# Side-chain swaps in an antibody against ribonuclease VapC

The target was ribonuclease VapC from Pseudomonadota: MPADIAFDSNMVLYLLSTEEAKAETAARLLSQKGVVSVQVLNEVSNVMRRKWQMDWEEIDDFLQALMPVCIIRPLTLSVHRLGLDLARRHHFSIYDAMIVAAAIDSGCRVLYSEDMQHGFTVESLQIINPFHA

The starting antibody Fv, numbered sequentially along each chain, was: VH: QVELVQSGAEVKKPGESLKISCKGSGYTFDLYWIGWVRQAPGKGLEWMGIIFPGRGNTRYSPSFQGQVTISADKSISTAYLQWSSLKASDTAMYYCARILLSTRGGIFDYWGQGTLVTVSS VL: DIALTQPASVSGSPGQSITISCTGTSSDFGPFNYVSWYQQHPGKAPKLMIYEYSKRASGVSNRFSGSKSGNTASLTISGLQAEDEADYYCSSSDTSGKYIVFGGGTKLTVL

Backbone model:
């Protein structure tokens, strides 16, 4: 069965945030066992390492604990090709394009993201900012 | 809503073993550090150590390394603090707390109600 | 190796502002060695008040504010009220970021 929802990197990062309202929203949405692409794992890892200065063991511990909570999707060559096409057509950054492509490839109807344009629809995927007023 | 519920008060004798518990609910237990904090009567807060239940790995304060064992059973969302041989100086209130960003200054955002441990002959 | 030094006590009258300091003994509070502040009433568990030096936790009155200058973090309580009478602890980590430290605590008395 295709997954219904996918998550951008900030949704995962808000699990570790003291911004209570956003952390609560992220936790509620993530409990629905949605798609997290390897691109999201890369971006979360980079934030943990560079911004939070977590050591590599701590980053691995979190990622290993996250995997059974989510549906993890690889970045295949076909996803990458779709991502480059999306970046060209819709002016996504390369990294955002990979996340969107992975969500589309997984059959998701919704991608939760704070940083992408709320309400934007690409193919059968709608990007939703769950914090949008 | 996030809640941490600790086991009840204990009265023990020196040399006895003890294991106290901290059960988390209302959040994904495996994804957050749990810390243990001691408060001797009339004294301040002392960090004892932390566990990441998702992987079971621990980190202890140098003052408590080898003095206690911190563990977790993630299947029942419960963390534990245990002593193999209690001393009178272990008499204290013991708190568990959920920790965010434990690598850099730790944020103890939710606390258990505390477990009073009394060790006397 | 870091220790956090707080005054043992402070006092003030209702309506006044008071400040509690938390001073590190190592070089400085780096960008990732954030300071948190906890309030503890007698017989109760600590409650998070301020995190990341100056951000208020959910439900905490705007009478509580935090700041940082050099290696000193400060908790300021304005418009002091009787219910503010409690023990206050700062917390941070050592320079490695792996060991958590609490300050010795400050007893606030409201006269």
């Amino acid at each position: 069965m295709p997954a219904d929802i996918a998550f951008d990197s900030n949704m995962v990062l808000y699990l570790l945030s003291t911004e209570e309202a956003k952390a609560e929203t992220a936790a509620r949405l993530l409990s629905q066992k949605g798609v997290v692409s390897v691109q999201v794992l890369n971006e979360v890892s980079n934030v943990m390492r560079r911004k939070w200065q977590m050591d590599w063991e701590e980053i691995d511990d979190f990622l290993q604990a996250l995997m059974p909570v989510c549906i993890i999707r690889p970045l295949t060559l076909s996803v990458h090709r779709l991502g480059l096409d999306l970046a060209r057509r819709h002016h996504f950054s390369i990294y955002d394009a990979m996340i969107v492509a992975a969500a589309i490839d997984s059959g998701c109807r919704v991608l939760y993201s704070e940083d992408m344009q709320h309400g934007f629809t690409v193919e059968s995927l709608q990007i939703i900012n769950p914090f949008h007023a | 809503q996030v809640e941490l519920v600790q086991s009840g008060a204990e009265v023990k004798k020196p040399g006895e073993s003890l294991k106290i518990s901290c059960k988390g609910s209302g959040y994904t237990f495996d994804l957050y550090w749990i810390g243990w904090v001691r408060q001797a009567p009339g004294k301040g807060l002392e960090w004892m150590g932390i566990i990441f239940p998702g992987r079971g790995n621990t980190r202890y304060s140098p003052s408590f390394q080898g003095q206690v064992t911190i563990s977790a059973d993630k299947s029942i969302s419960t963390a534990y603090l245990q002593w193999s041989s209690l001393k009178a100086s272990d008499t204290a209130m013991y708190y568990c707390a959920r920790i965010l960003l434990s690598t850099r200054g730790g944020i103890f955002d939710y606390w258990g109600q505390g477990t009073l441990v009394t060790v006397s002959s | 190796d870091i220790a956090l030094t707080q005054p043992a006590s402070v006092s003030g009258s209702p309506g006044q502002s008071i400040t509690i300091s938390c001073t590190g003994t190592s070089s400085d509070f780096g960008p990732f060695n954030y300071v948190s502040w906890y309030q503890q009433h007698p017989g109760k568990a600590p409650k998070l008040m301020i995190y990341e030096y100056s951000k208020r936790a959910s439900g905490v009155s705007n009478r509580f504010s935090g700041s940082k200058s050099g290696n000193t973090a400060s908790l300021t309580i304005s418009g002091l009220q009787a219910e503010d009478e409690a023990d206050y602890y700062c917390s941070s980590s050592d320079t490695s970021g792996k060991y958590i430290v609490f300050g010795g605590g400050t007893k606030l008395t409201v006269l």

All structures and effects on binding described here were predicted by a model, and none was measured in a laboratory.

## Step 1: heavy L31F and N57D

Heavy L31F with N57D gave a predicted loss against the starting design. Heavy L31 had rested against target F62, A65 and L66, and heavy N57 had hydrogen-bonded to target D61. The variant could not be placed reliably, so crowding by the ring and repulsion between aspartates remained only plausible explanations.

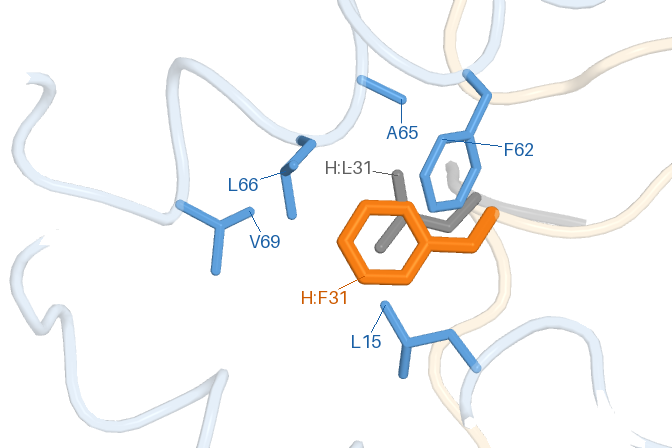
Heavy L31F near target F62, A65 and L66, with the old side chain gray, the new one orange and target residues blue. Throughout, dashed lines are the polar contacts of just the one model drawn; some don't hold up in repeat predictions, and the text doesn't count them.

## Step 2: heavy W33Y and T103S

Heavy W33Y with T103S far outperformed the start in silico and became the incumbent, the design to beat. Where tryptophan had held no steady contact, heavy Y33 lay against target E58 and D61 and hydrogen-bonded to D61. Heavy S103 kept a hydrogen bond to target E58 and added bonds to E58 and the D55 backbone. Smaller, hydroxyl-bearing residues may have fitted this acidic patch better, though neither swap was tested alone.

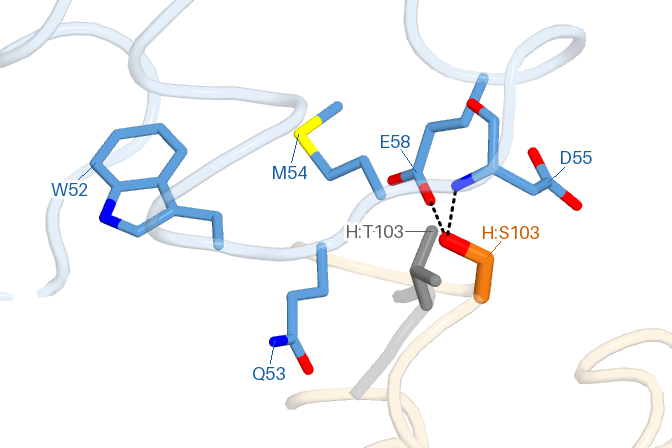
Heavy T103S near target D55 and E58.

## Step 3: heavy R55I, L100W and L101V

With heavy R55I, L100W and L101V, computed binding went down. Heavy I55 still touched target D61 and Q64 but lacked arginine's salt bridges to D60 and D61. Losing that charge may have outweighed the new contacts of heavy W100 with target T18 and the L16 backbone, and of heavy V101 with target L16 and W52.

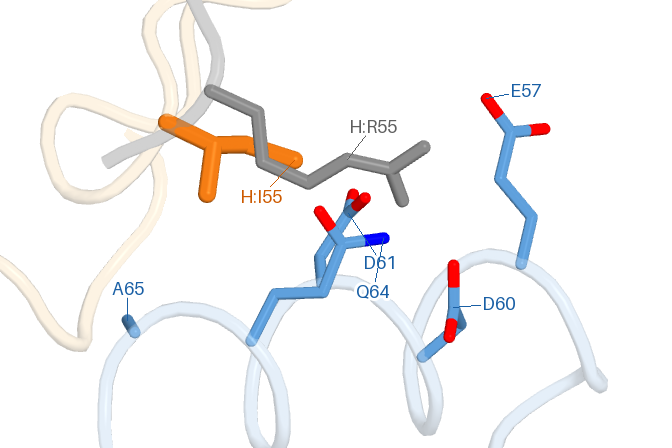
Heavy R55I near target D60, D61 and Q64.

## Step 4: heavy Y32F and R55Y

Heavy Y32F with R55Y produced a large predicted loss. Heavy Y32 had hydrogen-bonded to the target L15 backbone, and heavy R55 had paired with target D60 and D61. The swaps removed the hydroxyl and the charge, possibly explaining why no dependable binding arrangement emerged.

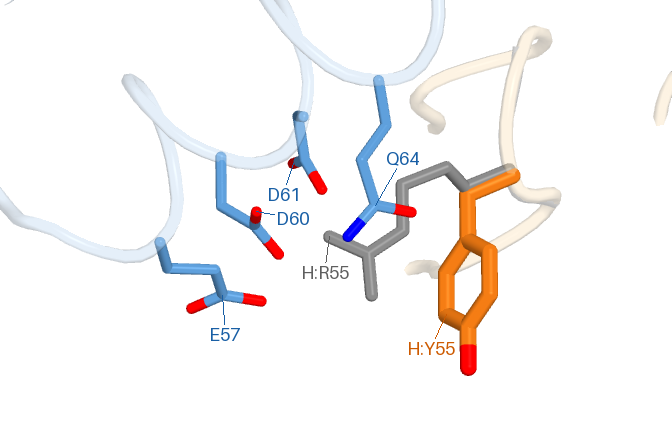
Heavy R55Y, laid onto the earlier design's pose, near target D60 and D61.

## Step 5: heavy L31Y and R104V, light P31L

Heavy L31Y and R104V with light P31L markedly underperformed in silico. Valine could not reproduce heavy R104's hydrogen bond to the target W52 backbone, and tyrosine was perhaps too bulky for the hydrophobic patch around target F62. Light P31 had only grazed target Q53. The modelled complex was too uncertain to show new contacts.

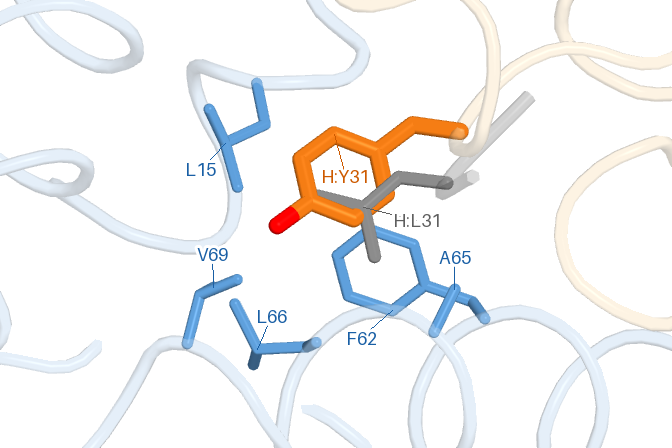
Heavy L31Y near target F62, A65 and L66.

## Step 6: heavy Y33P, L100W and R104P

Computed binding went down steeply with heavy Y33P, L100W and R104P. Heavy Y33 had contacted target E58 and D61, heavy L100 target L16, and heavy R104 target W52 and Q53. The prolines removed hydrogen-bonding groups and may have distorted the loops, but no reliable placement was available to confirm this.

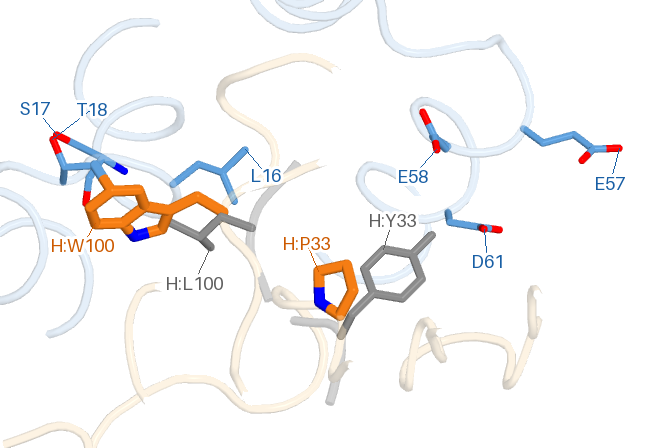
Heavy L100W and Y33P with target L16, T18, E58 and D61.

## Step 7: heavy Y32V, L101P and S103I

Heavy Y32V, L101P and S103I brought a predicted gain, and all were carried forward. Heavy P101 settled against target L16 and W52, whereas leucine had contacted M54 and E58. Heavy V32 gave up the bond to target L15, and heavy I103 kept only its backbone bond to target E58. Better nonpolar packing or a stiffer CDR-H3 may have repaid the lost hydrogen bonds.

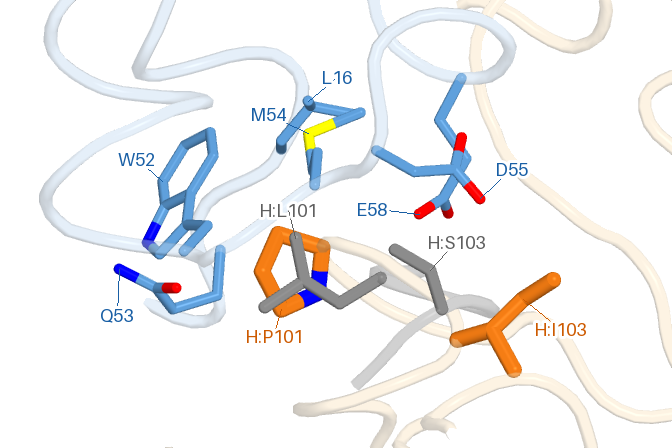
Heavy L101P and S103I with target L16, W52 and E58.

## Step 8: heavy V32Y and S102A

Heavy V32Y with S102A fell far below the new incumbent in silico. Tyrosine regained its bond to the target L15 backbone, and alanine, like serine, touched target M54. However, heavy P101 shifted from target W52 to M54, and heavy R104 left target Q53, suggesting a less favorable seating of CDR-H3.

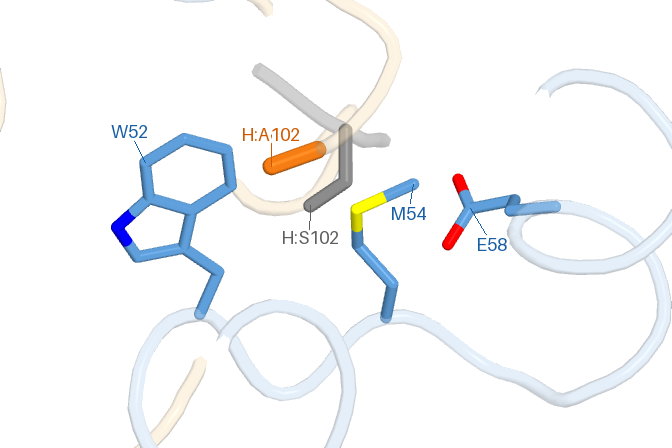
Heavy S102A near target W52, M54 and E58.

## Step 9: heavy R55H, P101N and Y110L

A large predicted loss followed heavy R55H, P101N and Y110L. Histidine replaced the salt bridge to target D61 with a hydrogen bond, asparagine kept target W52 but lost L16, and leucine could not hydrogen-bond to target E20. Any of these changes could have contributed.

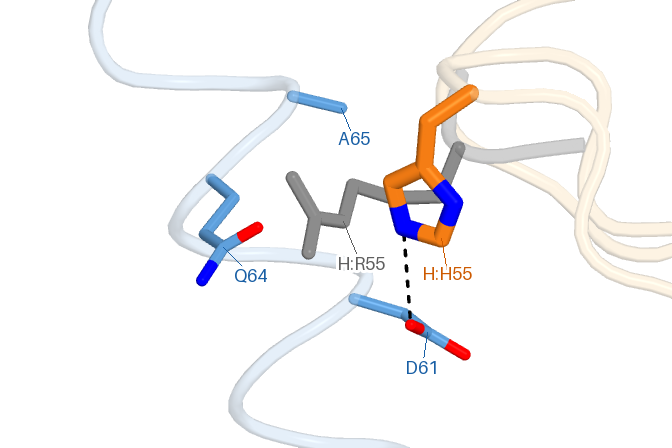
Heavy R55H near target D61 and Q64.

## Step 10: heavy L31F, N57E and P101L

Heavy L31F, N57E and P101L sent computed binding sharply down. Phenylalanine added target L15 to the existing contacts, and leucine, like proline, met target L16 and W52. Glutamate, however, lost asparagine's hydrogen bond and put a negative charge near target D61. This mismatch was a plausible cause, although heavy L100 also slipped off target L16.

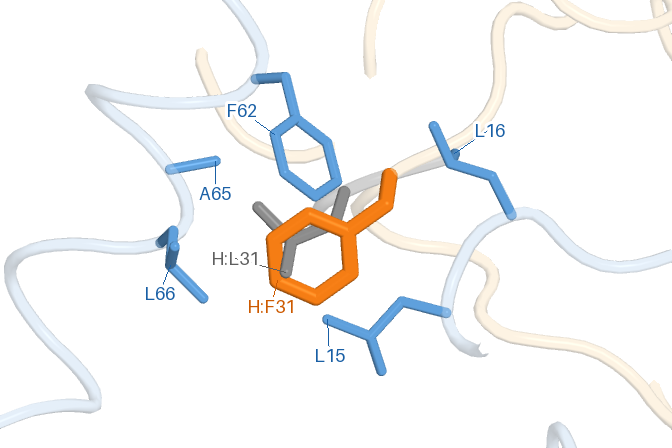
Heavy L31F near target L15, F62, A65 and L66.

## Step 11: heavy D30W, F52E and I107N

Heavy D30W, F52E and I107N underperformed in silico by a wide margin. Heavy F52 had covered target D61, F62 and A65, where glutamate would be expected to lose hydrophobic contact and meet a like charge. Heavy D30 and I107 had only brushed target A65 and T18, respectively. The variant's own contacts could not be determined.

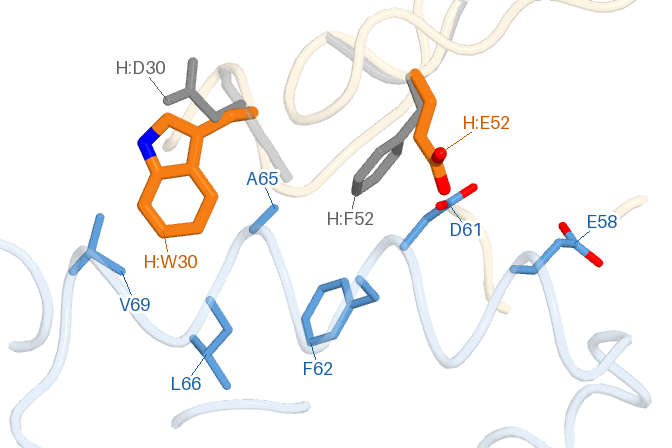
Heavy F52E and D30W, laid onto the earlier design's pose, with target D61, F62 and A65.

## Step 12: heavy S102G, light Y51R

Heavy S102G with light Y51R gave a large predicted loss. Light R51 hydrogen-bonded to target T18, which tyrosine had scarcely reached, and heavy G102 traded target M54 for a backbone bond to E58. Meanwhile, heavy P101 left target W52 and heavy I103 lost target E58, perhaps because glycine loosened the loop.

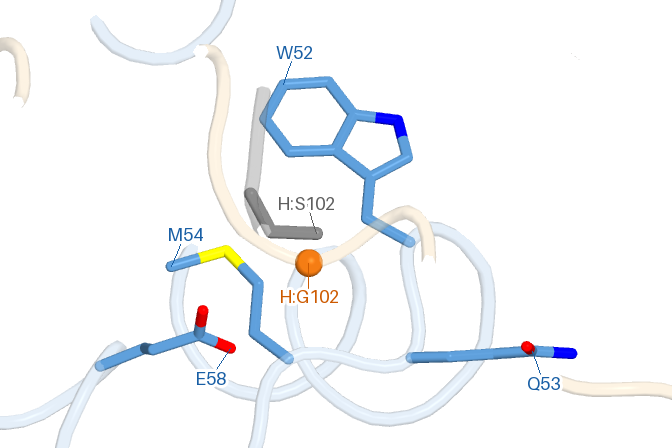
Heavy S102G near target W52, M54 and E58.

## Step 13: heavy D109S, light F32Q

Heavy D109S with light F32Q left computed binding essentially unchanged, and the incumbent stayed. Heavy position 109 remained at the fringe near target T18, while light Q32 largely gave up phenylalanine's contact with target Q53. Heavy Y110 lost its bond to target E20 as light Y51 closed on target T18. These changes were apparently minor or offsetting.

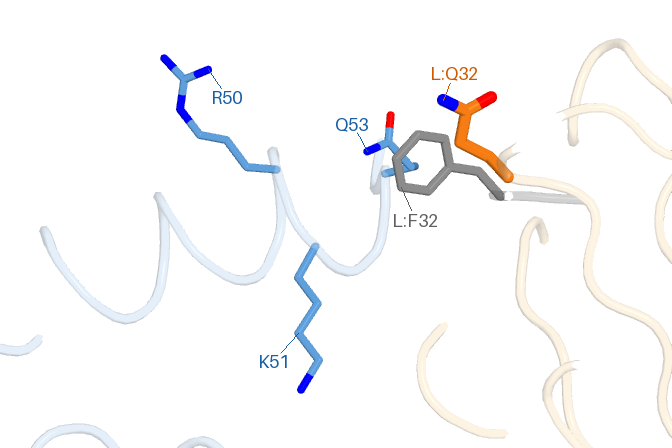
Light F32Q near target K51 and Q53.

## Step 14: heavy L100I, S102V and I103N

With heavy L100I, S102V and I103N, computed binding went down substantially. Heavy I100 kept target L16 but lost T18, heavy V102 moved from target M54 to W52, and the backbone bond at heavy 103 switched from target E58 to W52. Heavy P101 again lost target W52, and its neighbors' new contacts seemingly did not compensate.

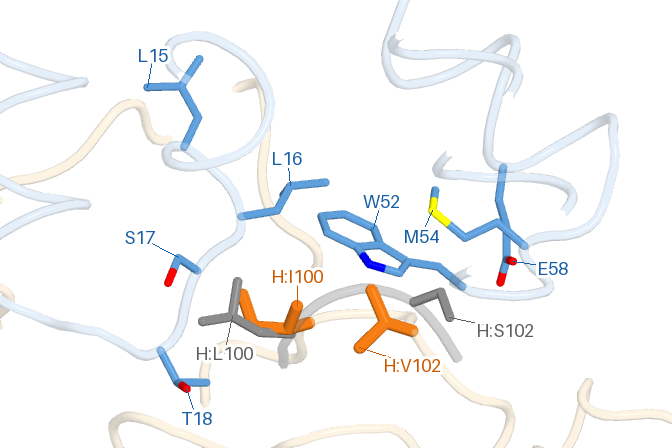
Heavy L100I and S102V with target L16, T18, W52 and M54.

## Step 15: heavy T28I and I103S

Heavy T28I with I103S outperformed the incumbent in silico and replaced it. Threonine had only skimmed target L15 and A27, whereas heavy I28 packed against both and V69, plausibly burying more nonpolar surface. Heavy S103 lost the backbone bond to target E58, which formed a salt bridge with heavy R59. The gain could not be assigned to either swap alone.

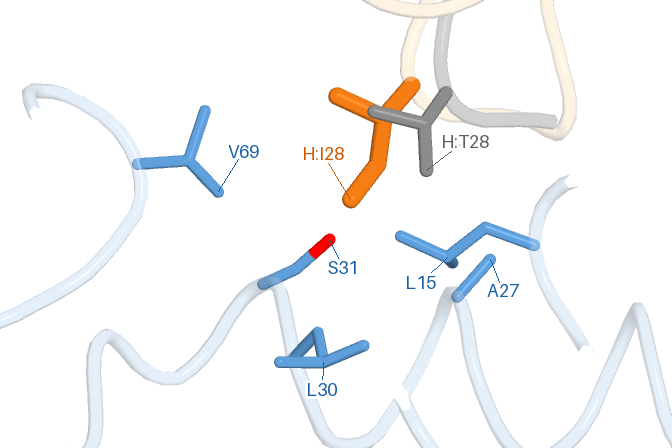
Heavy T28I near target L15, A27 and V69.

## Step 16: heavy S103T, light Y51F

Heavy S103T with light Y51F roughly matched the incumbent in silico and was not retained. Threonine turned serine's glancing contacts into packing against target Q53 and a bond to the K51 backbone. Phenylalanine stayed against target T18 but lacked the hydroxyl to bond with it. The effects may have cancelled, or both been small.

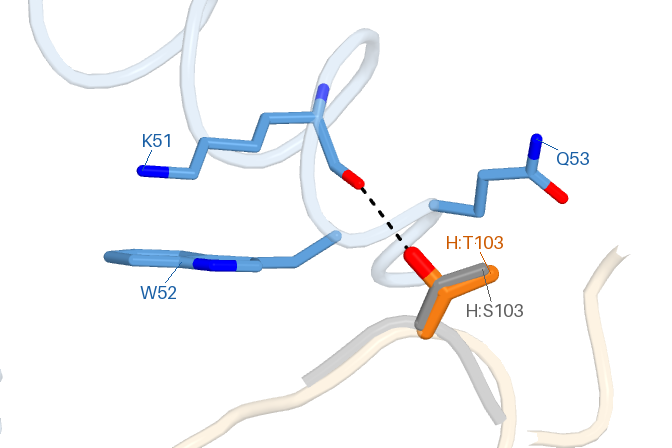
Heavy S103T near target K51, W52 and Q53.

## Step 17: heavy V32Y, N57E and S103T

Heavy V32Y, N57E and S103T resulted in a large predicted loss. Tyrosine recovered its bond to the target L15 backbone, but heavy I28 lost target A27 and heavy L100 lost target S17 and T18, suggesting crowding. Heavy E57 paired with light K98 yet faced target D61 with a like charge instead of a hydrogen bond. Heavy T103 made no lasting target contact.

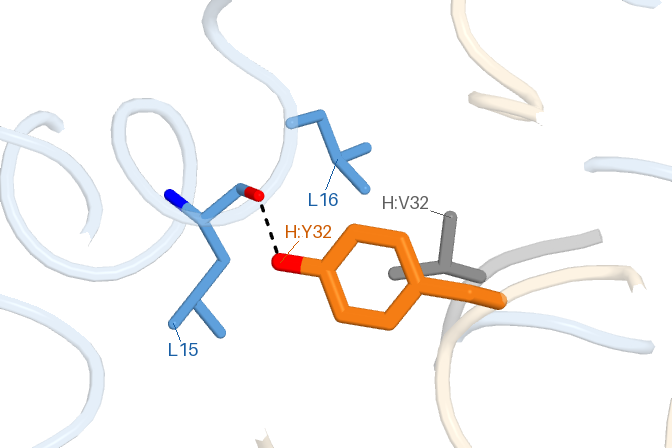
Heavy V32Y near target L15 and L16.

## The design with heavy T28I, Y32V, W33Y, L101P and T103S

The best design came from step 15 and far outperformed the start in silico, with a confidently predicted interface: VH: QVELVQSGAEVKKPGESLKISCKGSGYIFDLVYIGWVRQAPGKGLEWMGIIFPGRGNTRYSPSFQGQVTISADKSISTAYLQWSSLKASDTAMYYCARILPSSRGGIFDYWGQGTLVTVSS VL: DIALTQPASVSGSPGQSITISCTGTSSDFGPFNYVSWYQQHPGKAPKLMIYEYSKRASGVSNRFSGSKSGNTASLTISGLQAEDEADYYCSSSDTSGKYIVFGGGTKLTVL

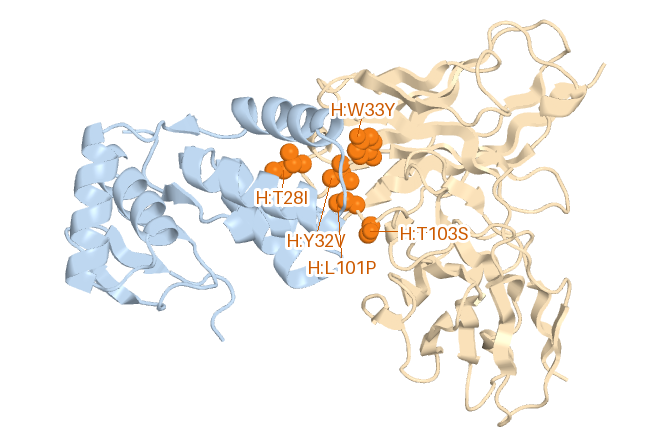
The final complex, with the target pale blue, the binder pale orange and side chains differing from the start as orange spheres.

Because swaps always came in groups, preferences at single positions remained inferences. On VapC's nonpolar surface, the predictions favored aliphatic side chains at heavy 28 (against target L15, A27 and V69) and heavy 31 (against target F62, A65 and L66), with aromatic heavy F52 alongside. In CDR-H3, they favored heavy L100 along target L16 to T18 and compact heavy P101 against target L16 and W52.

Opposite the target's acids, they favored positive charges or neutral hydrogen-bond donors: heavy R55 and N57 for target D61, heavy R59 for target E58, and heavy Y110 and light S58 for target E20. Heavy I107 and light Y51 covered target T18. Heavy Y33 accompanied a large predicted gain but ended without a steady contact, and heavy 103 tolerated serine, threonine or isoleucine.

The predictions disfavored variants with an acid at heavy 52 or 57, an aromatic ring at heavy 31, or a replacement for heavy R55, L100, S102 or R104. Once heavy P101 was present, they also favored designs with small valine at heavy 32, despite the hydrogen bond that tyrosine offered.